# Nanobody mutants against ribosomal protein eL31

The target was large ribosomal subunit protein eL31 from Euryarchaeota.

Target sequence: MVDIGEEQVYTIPLRAVKYVPRWQRSKKAVSEVFRYLERHTKTDRKLIRMNPEISEKIWDRGSEKPPSRIRVKAMKFEDGVVEAELAAE

Starting nanobody, numbered sequentially: QVQLQESGGGLVQPGGSLRLSCAASGSSISDYYMGWYRQAPGKQRELVAAISSRGRTYYADSVKGRFTISRDNAKNTVYLQMNSLKPEDTAVYYCTAQRGLTAPKYWGQGTQVTVSS

A model of the two together, with the target as the first chain:
Amino acid sequence: MVDIGEEQVYTIPLRAVKYVPRWQRSKKAVSEVFRYLERHTKTDRKLIRMNPEISEKIWDRGSEKPPSRIRVKAMKFEDGVVEAELAAE
Amino acid sequence: QVQLQESGGGLVQPGGSLRLSCAASGSSISDYYMGWYRQAPGKQRELVAAISSRGRTYYADSVKGRFTISRDNAKNTVYLQMNSLKPEDTAVYYCTAQRGLTAPKYWGQGTQVTVSS
């Protein structure tokens, strides 16, 4: 689904992790992805279904070294659910 | 690896209904996002409806309330029920399959739908 703006690719900055203790940074990064998607898709967090590949990318180097940004594809369906998955760079 | 064959197109009067079918072969569609695109002469191809592997549906604004996408994984088939058809719906309709939110990987050959008096 790429033709008419129904699918959106986001480059999500994860800079907010700098403001938490080091061992919490990947956890904060995952939370930041949800917060970003909540705002940009106007969807409550409990209706956002994040594909595990996203959290796996964030945790790839452990709890202290999330990436500085992450690209995510997301689509909002008729039932109000947002599905999100890792986008290629 | 997945072949898609549309059927059910034809000529219909305004206000009428058609049901398009898309039979898939080669692999199960159960893990695929399926969709219907259409292209009218001289216009860009557009997404009409989509259904996720778990059954979540999406519709273009121009067809909401009139079209319904569904899937039957046991029959490896996807449907598009088109009600209250308008002349603007005249187009070639294509069935598509893709993994996740990527662009369609597989396309059918298309079936013509013509809505005319």

All structures and binding outcomes here were computed, and none was checked by experiment.

## CDR2 and CDR3 along the target's strands

The first mutant changed the nanobody's arginine 56 to histidine and tyrosine 59 to arginine, and predicted binding improved. Arg56 had formed salt bridges with target Asp79 and Glu83 but lay near the positive Arg49. His56 kept the packing on target Phe77 and Val81 and hydrogen-bonded to Asp79. Arg59 added a salt bridge to target Glu78, replacing one from nanobody Lys64. Either mutation may have helped, and both entered the parent, the best design so far.

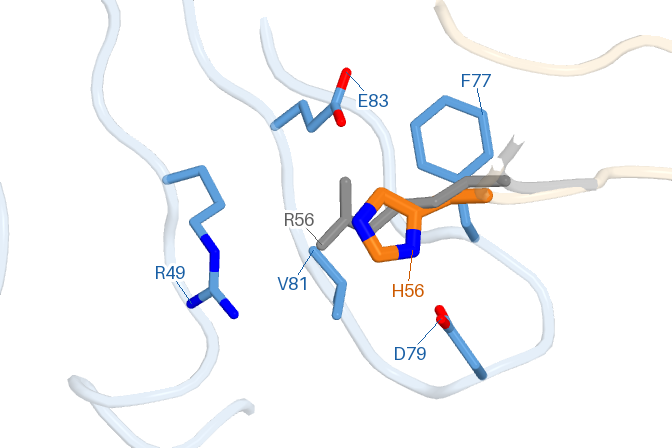
Arginine 56 to histidine near target Arg49, Phe77 and Asp79, with the old side chain gray, the new one orange and target residues blue. Each close-up shows one of several predicted models, with close polar atoms joined by dashes; a bond that most other predictions lack is treated as absent in the text.

Changing serine 52 to histidine and leucine 101 to phenylalanine reduced predicted binding. Phe101 reached more of the target, including Glu7 and Phe77, but nanobody positions 52 and 33 lost their hydrogen bonds to target Glu83. Arg54 and His56 of the nanobody engaged that carboxylate instead, apparently without making up the loss.

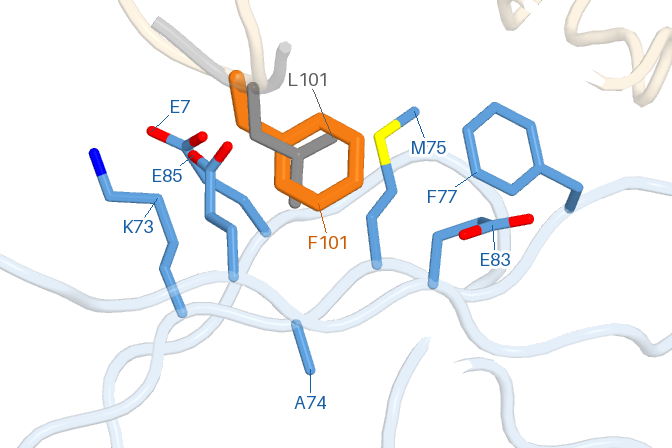
Leucine 101 to phenylalanine among target Glu7, Lys73, Met75, Phe77 and Glu85.

With serine 52 to asparagine, tyrosine 58 to alanine, glutamine 98 to lysine and glycine 100 to serine, predicted binding improved. The pose shifted, and Ala58 lay against target Ile4 and Phe77, whereas the tyrosine had contacted Glu6 and Met75. Asn52 kept the hydrogen bond to target Glu83, Ser100 gained one to Glu85, and Lys98 paired with Glu7 despite the nearby Lys73. The new polar contacts plausibly suited this acidic surface, though no mutation was isolated. All four were carried forward.

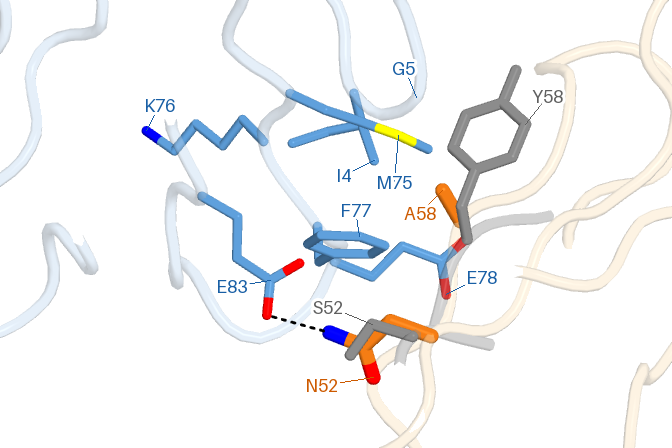
Tyrosine 58 to alanine and serine 52 to asparagine beside target Ile4, Met75, Phe77 and Glu83.

The next mutant took asparagine 52 to serine, alanine 58 to tyrosine, arginine 59 to tyrosine and lysine 98 to arginine. Predicted binding was sharply reduced. Arg98 still paired with target Glu7, but Ser52 made no hydrogen bond to Glu83, Tyr58 returned to Met75, and Tyr59 lost the salt bridge and backbone hydrogen bond to Glu78. A weaker hold by CDR2 was the likely cause.

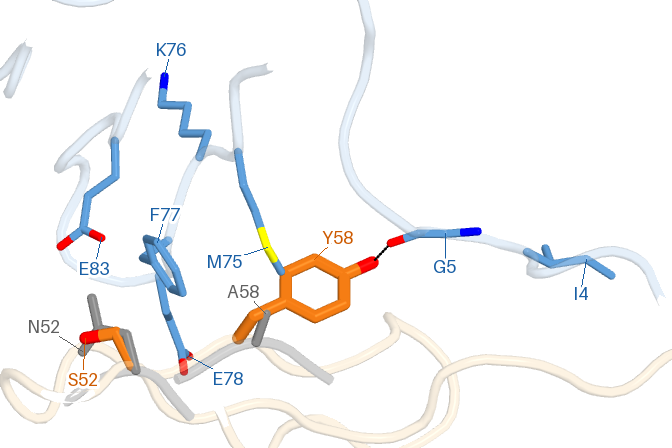
Alanine 58 to tyrosine and asparagine 52 to serine beside target Ile4, Met75, Phe77 and Glu83.

Arginine 54 to tyrosine, paired with leucine 101 to isoleucine, reduced predicted binding. Tyr54 removed a positive charge near target Arg49 but only grazed Glu83. Ile101 lost leucine's packing on target Ala74 and Met75 and its backbone hydrogen bond to Lys73, suggesting that branching close to the backbone fitted this strand poorly.

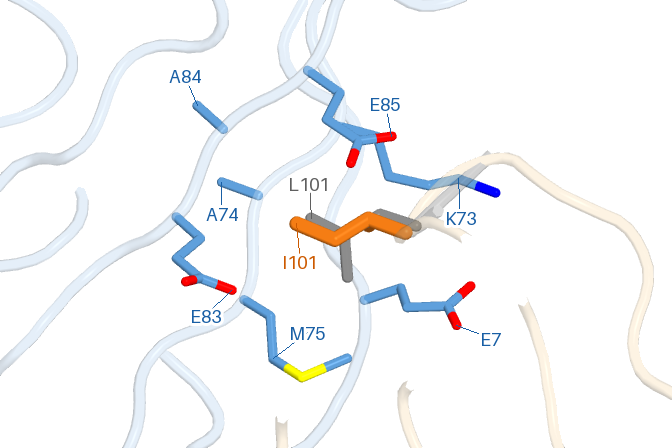
Leucine 101 to isoleucine near target Lys73, Ala74, Met75 and Glu85.

## The Phe77 and Glu78 edge

Combining asparagine 52 to tyrosine, threonine 57 to isoleucine, lysine 98 to serine and serine 100 to asparagine greatly reduced predicted binding. No reliable complex emerged, so the new contacts were unknown. The replaced residues had bonded to target Glu83, Glu78, Glu7 and Glu85, respectively, so several anchors may have been disturbed together.

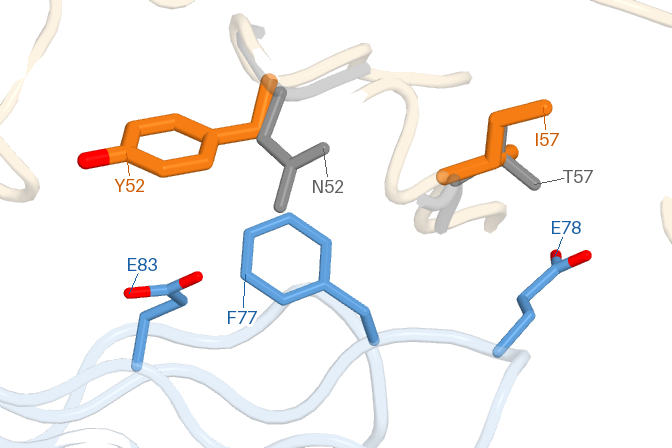
Asparagine 52 to tyrosine and threonine 57 to isoleucine near target Phe77, Glu78 and Glu83.

Tyrosine 33 to tryptophan, arginine 54 to leucine, histidine 56 to arginine and threonine 57 to proline left predicted binding essentially unchanged. Trp33 kept the packing on target Phe77 but lost the hydrogen bond to Glu83, and Leu54 made no lasting contact. Arg56 formed a salt bridge with target Asp79, again near Arg49. Pro57 preserved the backbone hydrogen bond to target Glu78, presumably through its carbonyl. Gains and losses may have cancelled, and the parent was kept.

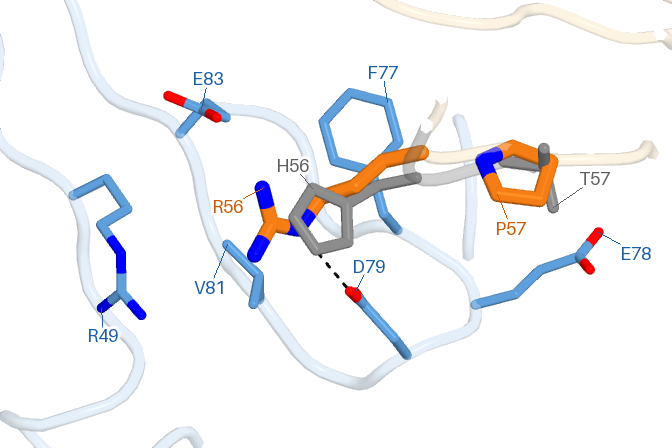
Histidine 56 to arginine and threonine 57 to proline near target Arg49, Phe77, Glu78 and Asp79.

## CDR3 over Lys73 to Met75

When tyrosine 33 went to threonine and leucine 101 to lysine, predicted binding was heavily reduced, and the nanobody could not be placed with confidence. Threonine was probably too short to replace the ring on target Phe77, while lysine put a charge where leucine had covered Ala74, Met75 and the like-charged Lys73.

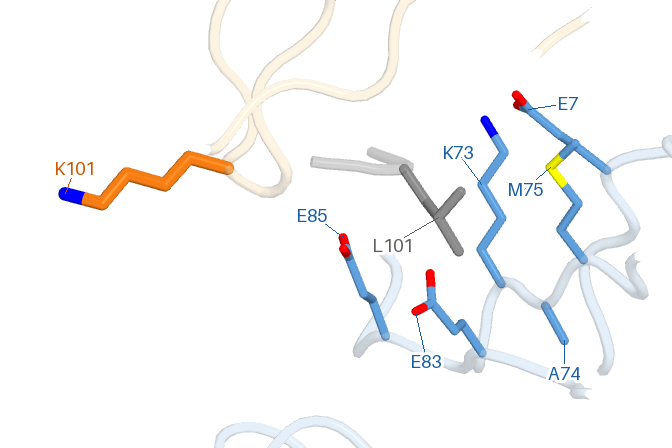
Leucine 101 to lysine, laid onto the parent's pose, near target Lys73, Met75 and Glu85.

Alanine 50 to asparagine with leucine 101 to aspartate also strongly reduced predicted binding, leaving the pose uncertain. Ala50 had only brushed target Met75. Asp101 would have exchanged hydrophobic packing for a carboxylate near target Glu85, a plausible penalty, although Asn50 may have contributed.

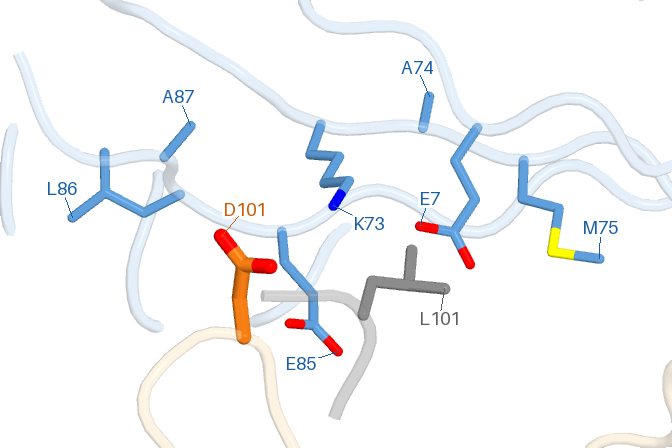
Leucine 101 to aspartate, laid onto the parent's pose, near target Lys73, Met75 and Glu85.

For threonine 57 to arginine plus leucine 101 to tyrosine, predicted binding was much reduced, again without a dependable model. Both positions had made backbone hydrogen bonds, 57 to target Glu78 and 101 to Lys73 and Glu85. Bulkier side chains may have disrupted that close approach.

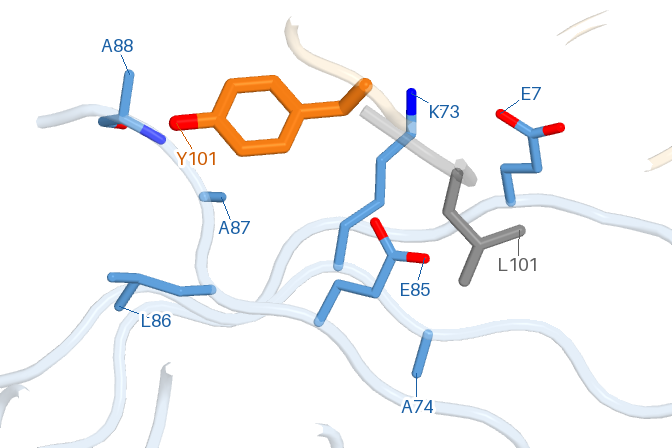
Leucine 101 to tyrosine, laid onto the parent's pose, near target Glu7, Lys73, Ala74 and Glu85.

## Around Arg49, Asp79 and Glu83

Histidine 56 to serine and serine 100 to glycine left predicted binding about the same, so the parent stayed. Ser56 gave up packing on target Val81 but retained Phe77 and the hydrogen bond to Asp79. Gly100 lost the hydrogen bond to target Glu85. Neither lost contact appeared essential.

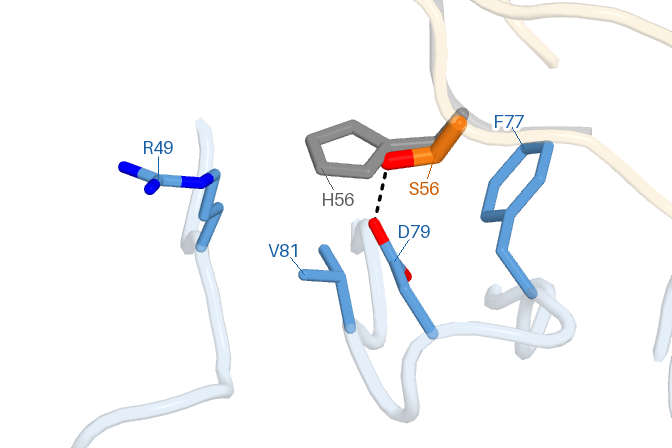
Histidine 56 to serine near target Arg49, Phe77, Asp79 and Val81.

After isoleucine 29 to glycine and histidine 56 to asparagine, predicted binding improved. Asn56 hydrogen-bonded to target Arg49 as well as Asp79, as an amide that both accepts and donates can, and stayed on Phe77. Nanobody Tyr32 gained a hydrogen bond to target Glu83, and nanobody Arg54 settled against Arg49. Position 29 had no steady contact in either form, though glycine may have altered CDR1 indirectly. Both mutations joined the parent.

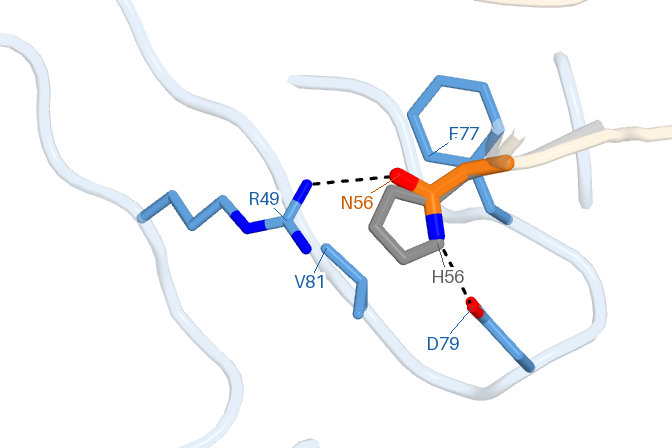
Histidine 56 to asparagine near target Arg49, Phe77, Asp79 and Val81.

Changing tyrosine 32 to threonine and arginine 54 to tryptophan reduced predicted binding. The shorter Thr32 lost tyrosine's packing and hydrogen bond with target Glu83. Trp54 lay on Glu83 instead of Arg49, which apparently did not compensate.

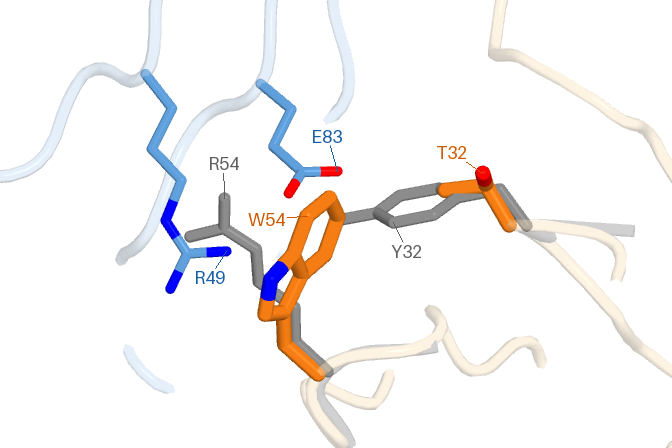
Arginine 54 to tryptophan and tyrosine 32 to threonine near target Arg49 and Glu83.

Tyrosine 33 to isoleucine, threonine 57 to valine, arginine 59 to alanine and threonine 102 to tyrosine together reduced predicted binding severely. No trustworthy pose was found. Ile33 could not have hydrogen-bonded to target Glu83, nor Ala59 paired with Glu78, and Thr102 had held Glu85 through both backbone and side chain. Any of these could have mattered.

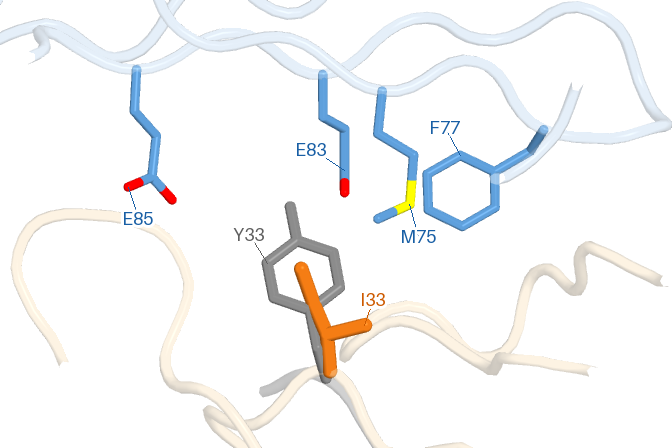
Tyrosine 33 to isoleucine, laid onto the parent's pose, near target Met75, Phe77 and Glu83.

Another mutant combined tyrosine 33 to phenylalanine, arginine 54 to tyrosine, asparagine 56 to histidine and arginine 59 to tyrosine. Predicted binding was greatly reduced, and the binding mode was unresolved. The mutations removed the hydroxyl that had bonded to target Glu83, the amide linking Arg49 and Asp79, and the charge facing Glu78.

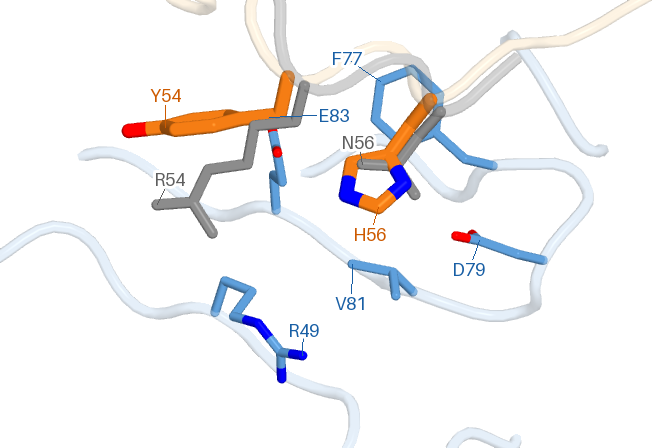
Asparagine 56 to histidine and arginine 54 to tyrosine near target Arg49, Asp79 and Glu83.

With tyrosine 32 to asparagine, arginine 54 to tyrosine, asparagine 56 to histidine and arginine 59 to tyrosine, predicted binding was again far reduced. Asn32 lost hold of target Glu83, which Tyr54 scarcely reached, and His56 bonded to Asp79 but not Arg49. Tyr59 lost the salt bridge to target Glu78, though nanobody Lys64 supplied one. Since a pose formed here with Tyr33 intact, its hydroxyl may have mattered in the preceding mutant, but position 32 differed too.

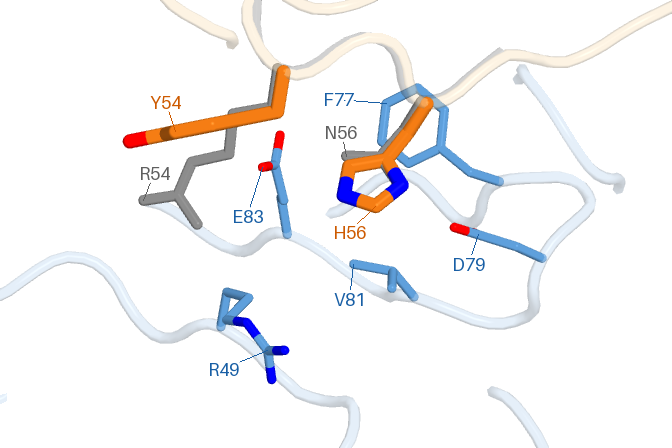
Asparagine 56 to histidine and arginine 54 to tyrosine beside target Arg49, Phe77, Asp79 and Val81.

## The interface as a whole

The best design was the parent that acquired Gly29 and Asn56, alongside Asn52, Ala58, Arg59, Lys98 and Ser100. Its interface was confidently modelled, and its predicted binding was greatly improved over the start.

Final nanobody: QVQLQESGGGLVQPGGSLRLSCAASGSSGSDYYMGWYRQAPGKQRELVAAINSRGNTARADSVKGRFTISRDNAKNTVYLQMNSLKPEDTAVYYCTAKRSLTAPKYWGQGTQVTVSS

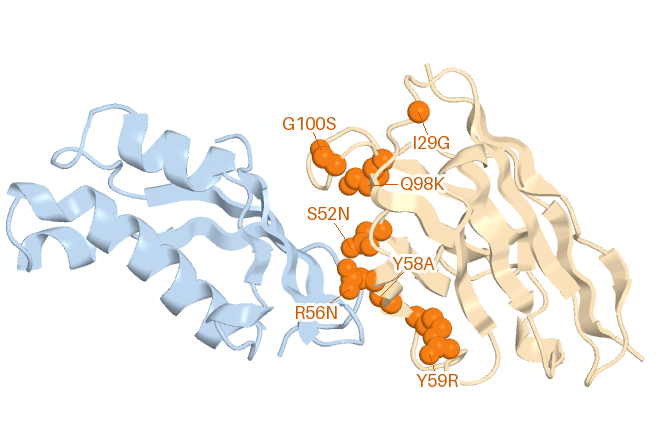
The final complex, with the target pale blue, the nanobody pale orange and side chains differing from the start as orange spheres.

The predictions favored hydrogen-bond donors and positive charges facing the target's acidic residues, around packing on Phe77 and Met75. Nanobody Tyr32, Tyr33 and Asn52 converged on target Glu83, and a small amide at 56 linked Arg49 with Asp79. A small residue at 58 went with positive side chains at 59 and 98, facing target Glu78 and Glu7. Leu101 covered target Lys73 to Met75, Thr102 held Glu85, and the backbone at 57 bonded to Glu78.

The predictions disfavored mutants that replaced Leu101 with charged, aromatic or beta-branched residues, shortened Tyr32 or Tyr33, put a ring at 52, or removed the charge at 59. Because mutations always came in groups, these preferences remained inferences.